# Side-chain changes in a minibinder against the endonuclease VapC

The target was the archaeal tRNA(fMet)-specific endonuclease VapC.

Target sequence: MRSYIVDTYAWVSYFEGKKEFKEAIEENELYTPSIVLAEFSRILVRKRIPQDKRSKTLGFVRKRSLILSLDETNAVKAGEIAEKEGLHLIDGIIYSYVDEDVWLLTGDKHFMNKPFVNLIEGSNAT

Starting binder sequence: YDPSKDRFERIFEAHGGVMSDASQDNFIKNAKEALAKFGPELDEYSARLRAKHGPALRAKGLLQ

Computed backbone of the complex, before any changes:
Amino acid sequence: MRSYIVDTYAWVSYFEGKKEFKEAIEENELYTPSIVLAEFSRILVRKRIPQDKRSKTLGFVRKRSLILSLDETNAVKAGEIAEKEGLHLIDGIIYSYVDEDVWLLTGDKHFMNKPFVNLIEGSNAT
Amino acid sequence: YDPSKDRFERIFEAHGGVMSDASQDNFIKNAKEALAKFGPELDEYSARLRAKHGPALRAKGLLQ
Repeated sequence: MRSYIVDTYAWVSYFEGKKEFKEAIEENELYTPSIVLAEFSRILVRKRIPQDKRSKTLGFVRKRSLILSLDETNAVKAGEIAEKEGLHLIDGIIYSYVDEDVWLLTGDKHFMNKPFVNLIEGSNAT
Repeated sequence: YDPSKDRFERIFEAHGGVMSDASQDNFIKNAKEALAKFGPELDEYSARLRAKHGPALRAKGLLQ
């Protein structure tokens, strides 16, 4: 059993039924950065999921994982990490939560070769 | 990786963009299955997970 930071890519893949994400999410302890809730909510609206279904989906995420906050100190650190790692700001905010004990679960190849990342490759990796 | 490309659009496109009706139905079905499988115990699980990890996370400024 491992602890994962679950990003937006991973949550969307889970609800799309992707086997590898289903296994990782259902078998482990999960943390979801609060910024990922914002991104996921936005994607659900863009994908035209009805409001009652969006609420239930987000409710699952909020109860199945611990939602991590971004306080003042960690926000400054996240900006530094994003710049040092060459990541878009939101990528860097998400990456700022990882360490050797809590790995990022994602299919987003923009995290390829970064330490503490469990990158699940799919047919859409470009 | 294109740093100038909006992260939201990158993720949206990687997951097929605008969903077909069939893909939307599948997404909703999977959400219902997840709630059915885990839902009866989710509140207790959530409370247990907070009790287990909450103190350390609060000390790091990562949880309220």

Every structure described here, and every gain, loss or neutral effect, was computed rather than measured.

1. The first design carried N26->R in the binder's second helix, where the asparagine had hydrogen-bonded to the backbone of target E16. The calculation was indifferent, and the starting binder remained the parent sequence. Arginine only grazed target F15 and E16, suggesting that the hydrogen bond was dispensable.

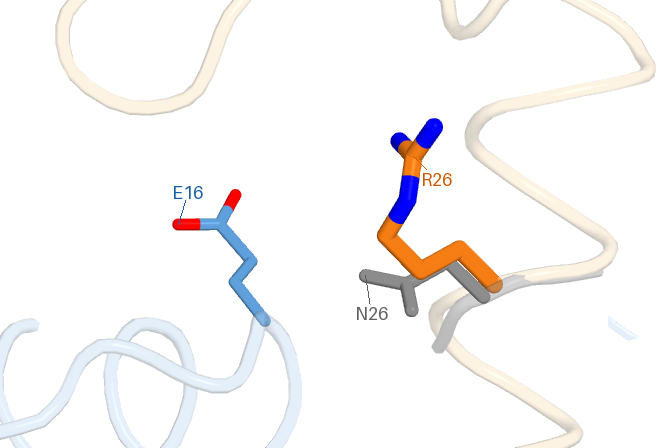
N26->R beside target E16, with the old side chain in gray, the new one in orange and the target in blue. In every panel, a dashed line is a polar contact in that particular model; only those that persist from model to model count as bonds in the text.

2. I11->L and A56->R were made together. In the first helix, I11 had rested against target T8 and I43, while A56, in the second, had no lasting contact. The design was favored by the calculation and became the parent sequence. Leucine additionally reached target Y9, and arginine hydrogen-bonded to target Y31. Better nonpolar fit, the new bond or both could have been responsible.

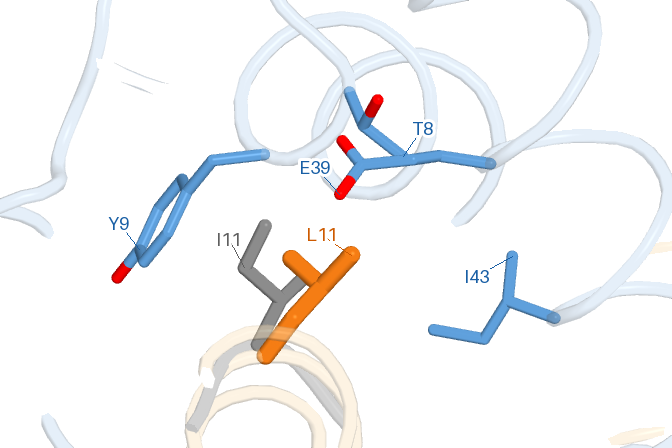
I11->L among target T8, Y9, E39 and I43.

3. F12->Q replaced a ring lying against target I43, R46 and K47, and K37->T replaced a lysine paired with target E26. By the model, this design was less likely to bind. Glutamine scarcely reached target R46, threonine found no steady partner, and binder E9 lost its salt bridge to target R46. The cost of lost packing could not be separated from that of lost charge pairing.

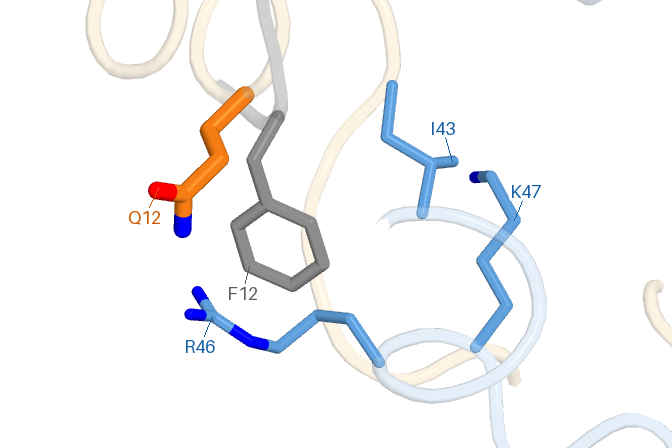
F12->Q with target I43, R46 and K47.

4. K60->R altered the end of the second helix, where the lysine's backbone had hydrogen-bonded to target N74. Predicted binding stayed about level, and the change was not kept. Arginine preserved that bond and added a salt bridge to target D99, which apparently contributed little, as is common for ion pairs that compete with water.

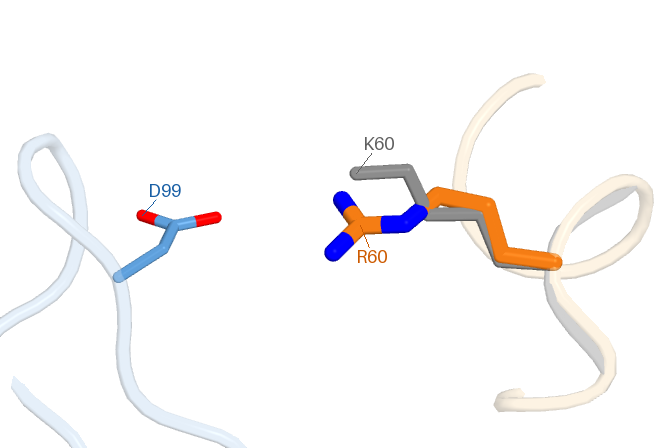
K60->R near target D99.

5. K52->R exchanged one positive side chain for another at a salt bridge to target E29. The calculation showed no real preference, so lysine stayed. Arginine made the same bridge and seemed an equivalent partner, although neighboring binder H53 lost its contacts with target Y31.

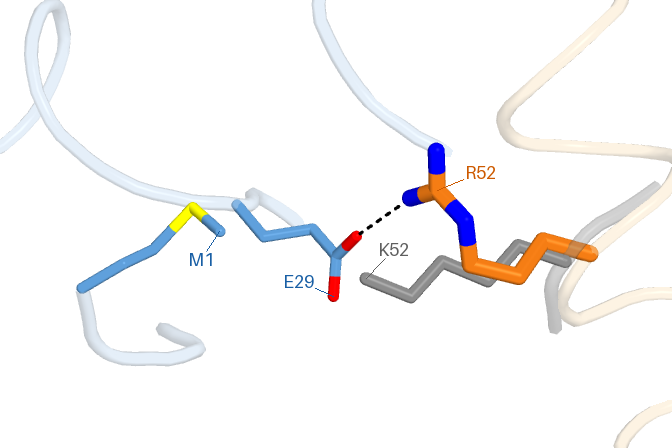
K52->R with target M1 and E29.

6. F38->Y added a hydroxyl to a second-helix ring that had lain against target E26 and F60. The modelled effect was neutral, and the parent sequence was retained. Tyrosine still met target F60 and traded E26 for packing and a hydrogen bond with target R64. Either aromatic ring appeared to serve.

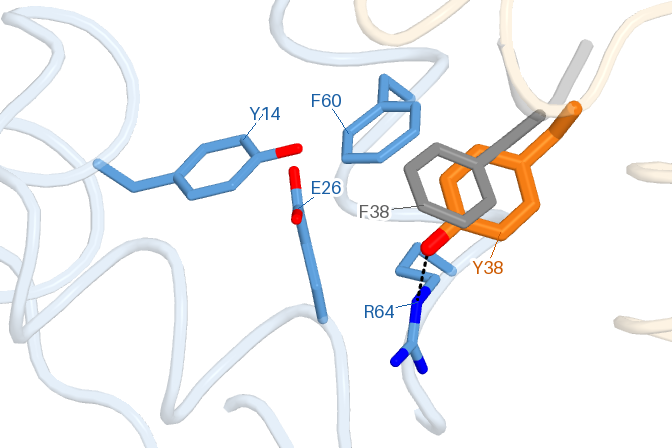
F38->Y among target Y14, E26, F60 and R64.

7. L57->W enlarged a residue late in the second helix that had touched target Y31 and L68. By the model, the design was about as likely to bind as the parent sequence, and it was not adopted. Tryptophan kept both contacts and extended to target V102, but binder R56 lost its hydrogen bond to target Y31. Gains and losses around the larger ring may have cancelled.

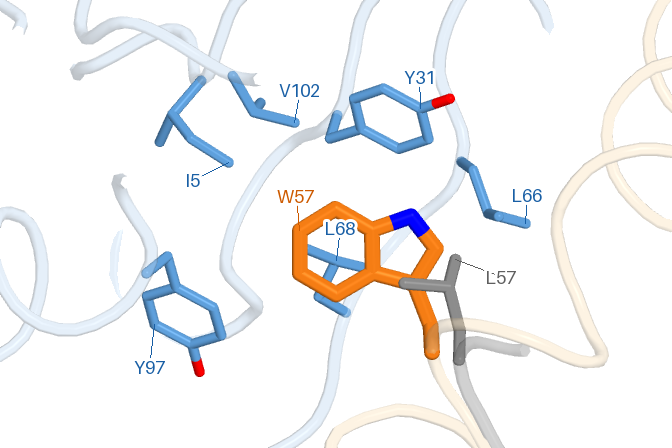
L57->W surrounded by target Y31, L66, L68, Y97 and V102.

8. G61->T put a side chain into the binder's C-terminal loop, where glycine had only brushed target S69, D71 and N74. The calculation strongly disfavored it. Threonine made slight contact with target D71, while the flanking backbone lost its hydrogen bonds, from binder K60 to target N74 and from binder L62 to target S69. Glycine probably allowed a loop shape that a beta-branched residue could not easily adopt.

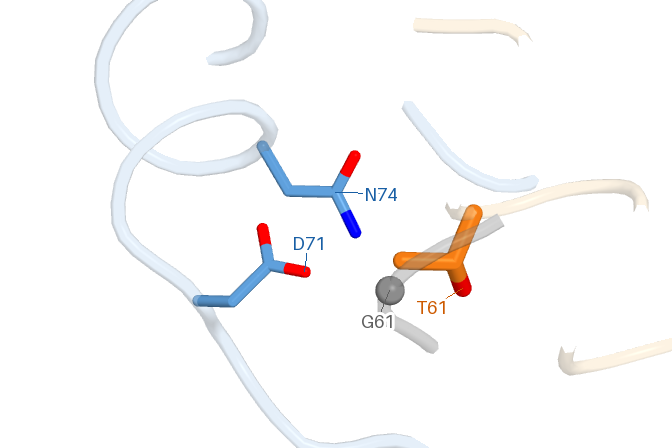
G61->T beside target D71 and N74.

9. R56->W replaced the arginine that had hydrogen-bonded to target Y31. Binding became less likely, by the model. Tryptophan hardly met that tyrosine, and binder Q24 and R50 lost contacts with target K47 and L66, respectively. A flexible polar donor seemed to suit the site better than a bulky ring.

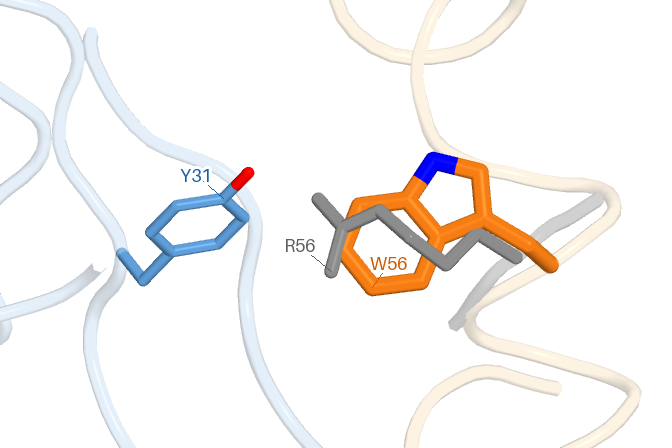
R56->W next to target Y31.

10. L42->D changed the middle of the second helix, where leucine had nestled against target F60, K63 and R64. This design was heavily disfavored by the calculation. Aspartate kept only target K63, and binder F27, S46 and L49 also lost packing. Despite its positive charges, this patch probably needed a nonpolar partner for the phenyl ring and the long hydrocarbon stems of lysine and arginine.

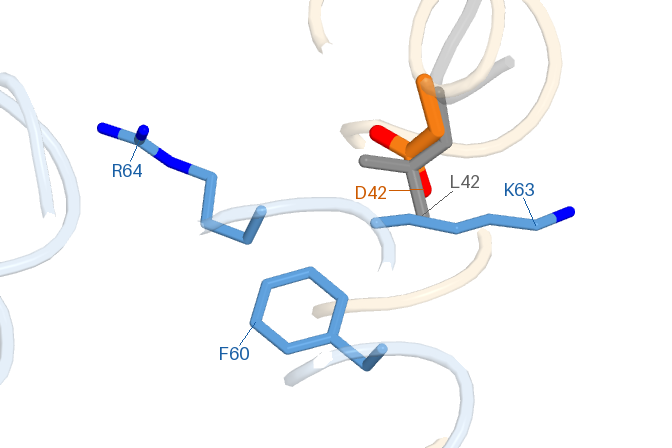
L42->D with target F60, K63 and R64.

11. L11->E was combined with L35->F. L11 had contacted target T8, Y9 and I43, and L35 had contacted target K56 and F60. The calculation disfavored the pair. Glutamate retained only target Y9 and lay close to the acidic target residues D7 and D108, whereas phenylalanine kept both of its predecessor's partners. Repulsion and lost packing at position 11 were the likelier cause, though neither change was tested alone.

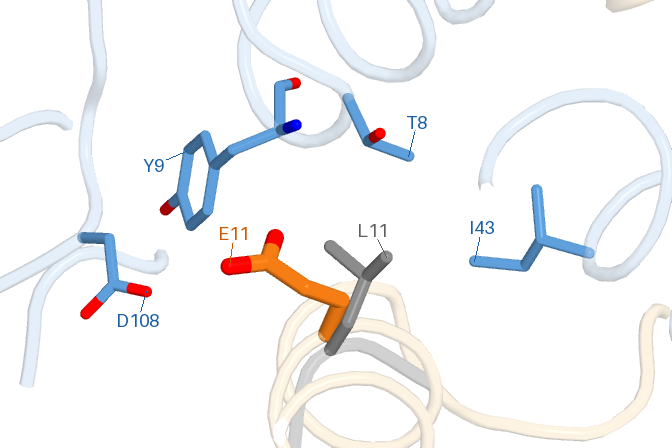
L11->E among target T8, Y9, I43 and D108.

12. E9->W and D43->Y put aromatic rings in place of two acids, which had formed salt bridges with target R46 and K63, respectively. The model judged the design far less likely to bind. Tryptophan leaned on target R46, tyrosine made no stable contact, and binder S46, L49 and H53 lost packing along the second helix. One or both bridges may have helped to seat the helices.

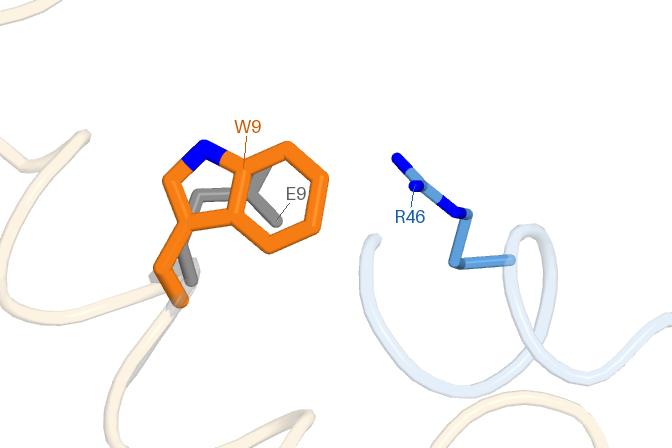
E9->W beside target R46.

13. A31->L lengthened a second-helix side chain that had touched only target F15. Favored by the calculation, this design became the parent sequence. Leucine kept that contact and also reached target K53, K56 and T57, while binder F27 exchanged target F40 for T57. The larger side chain probably filled space that alanine had left empty.

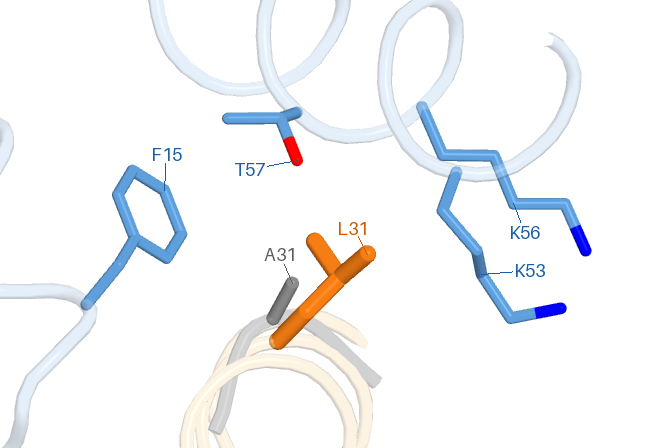
A31->L among target F15, K53, K56 and T57.

14. F27->I and Y45->D replaced two rings in the second helix. F27 had sat among target F15, L44, I49 and T57, and Y45 had lain along target R64 and hydrogen-bonded to it. The combination was disfavored by the calculation. Isoleucine touched target F15, K47 and I49 but missed L44 and T57, and aspartate formed no steady pair with target R64. Loss of either ring could have outweighed the new hydrogen bonds from binder S23 to target E16 and K47.

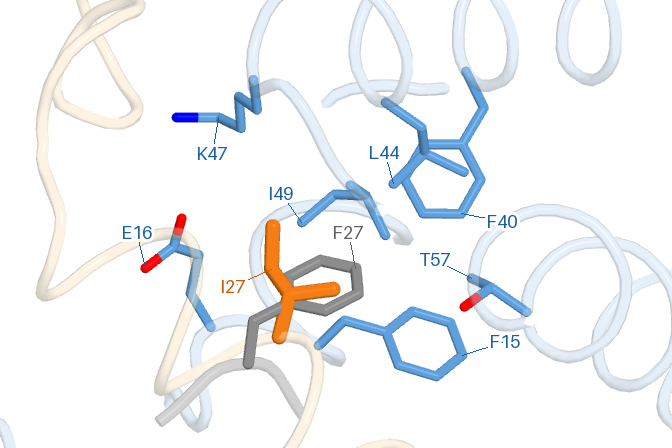
F27->I with target F15, L44, K47, I49 and T57.

15. E33->L accompanied F38->V. E33 had only skimmed target K22, while F38 had rested on target E26 and F60. By the model, the result was less likely to bind. Leucine had no persistent partner, and valine reached only target F60. Since tyrosine had been tolerated at position 38, the missing ring was a plausible cause, but a cost from E33->L could not be excluded.

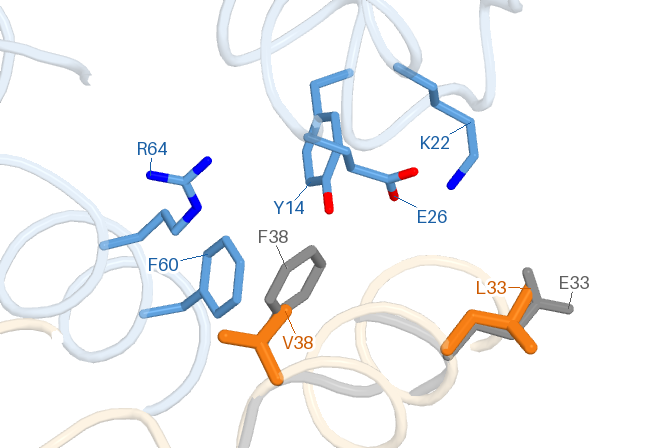
F38->V and E33->L with target Y14, K22, E26, F60 and R64.

16. H15->L changed the end of the first helix. Histidine had touched target Y9, V12, S13 and E16, hydrogen-bonding to E16 and, through its backbone, to target K47. The calculation favored the change, and it entered the parent sequence. Leucine kept target Y9, V12 and the backbone bond but gained no partner, so the contacts alone did not explain the result. A nonpolar side chain may simply have been cheaper to bury there.

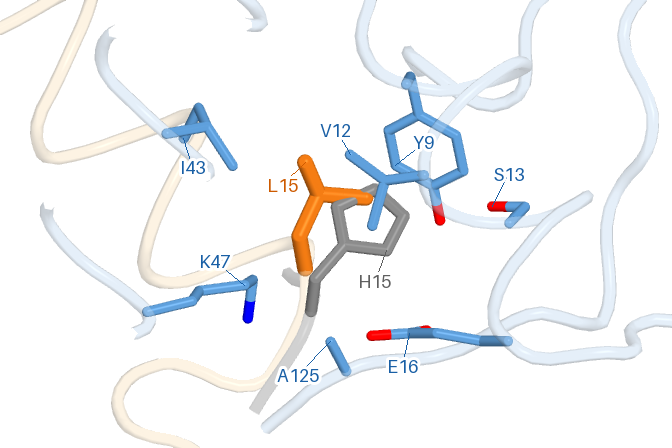
H15->L among target Y9, V12, S13, E16 and K47.

17. R10->P replaced a first-helix arginine that had formed a salt bridge with target D108 and both touched and hydrogen-bonded to target H110. This design was disfavored by the calculation. Proline made no lasting contact, although binder R7 took up a bridge to target D108. Both the lost interactions and proline's tendency to disrupt helices may have contributed.

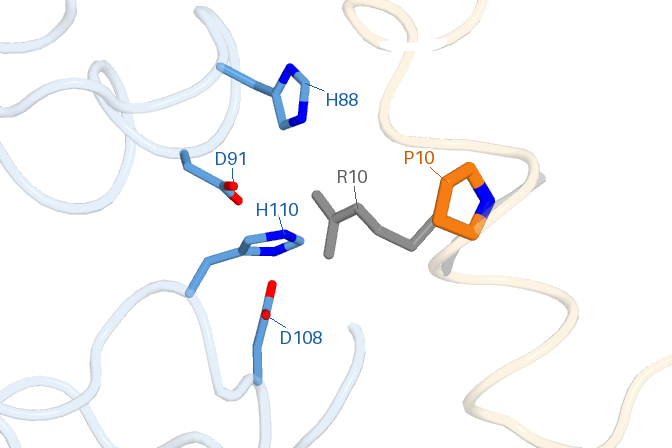
R10->P with target H88, D91, D108 and H110.

18. K52->E reversed the charge of the lysine paired with target E29. The calculation neither favored nor disfavored it, and the parent sequence stood. Glutamate sat near the like charge of target E29, and binder H53 lost its hydrogen bond to target Y31. With lysine, arginine and glutamate all faring alike, this salt bridge appeared to matter little.

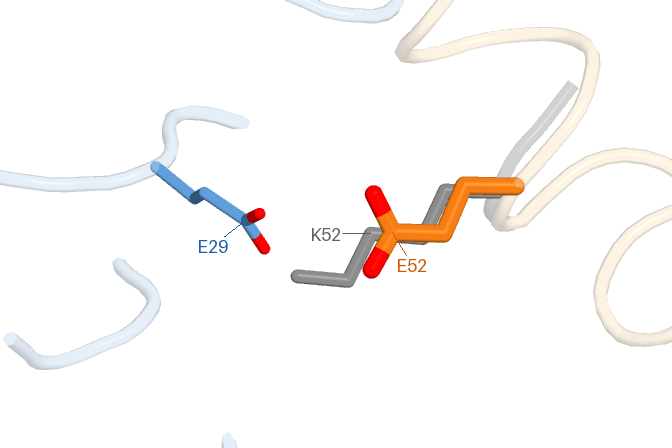
K52->E beside target E29.

The best design overall was design 16, which carried I11->L, H15->L, A31->L and A56->R. By the model it was far more likely to bind than the starting binder, and its interface was predicted with confidence.

Final binder sequence: YDPSKDRFERLFEALGGVMSDASQDNFIKNLKEALAKFGPELDEYSARLRAKHGPRLRAKGLLQ

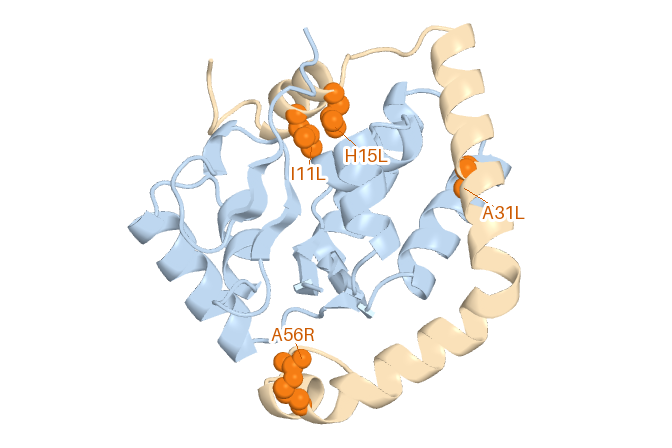
The final complex, with the target in pale blue, the binder in pale orange and the side chains that differ from the start as orange spheres.

Against this target, the predictions favored nonpolar side chains of suitable size along both binder helices. Leucines at 11 and 15 covered the surface around target Y9, leucine at 31 reached from target F15 to T57, and leucine at 42 lay against target F60, K63 and R64. The evidence was direct for 15, 31 and 42. It came only from paired changes for 11, as it did for keeping aromatic rings at binder positions 12, 27, 38 and 45.

Among polar contacts, the calculation preferred binder arginines at 10, facing target D108 and H110, and at 56, facing target Y31. It also favored keeping the acids at 9 and 43, tested together, opposite target R46 and K63. Glycine was preferred at 61, probably so that the loop backbone could bond to the target. Binder positions 26, 52, 57 and 60 tolerated the changes tried, without benefit.

The predictions argued against acids at the nonpolar sites, proline at 10, tryptophan at 56 and a branched residue at 61. An extra hydrogen bond or salt bridge did not by itself ensure better predicted binding.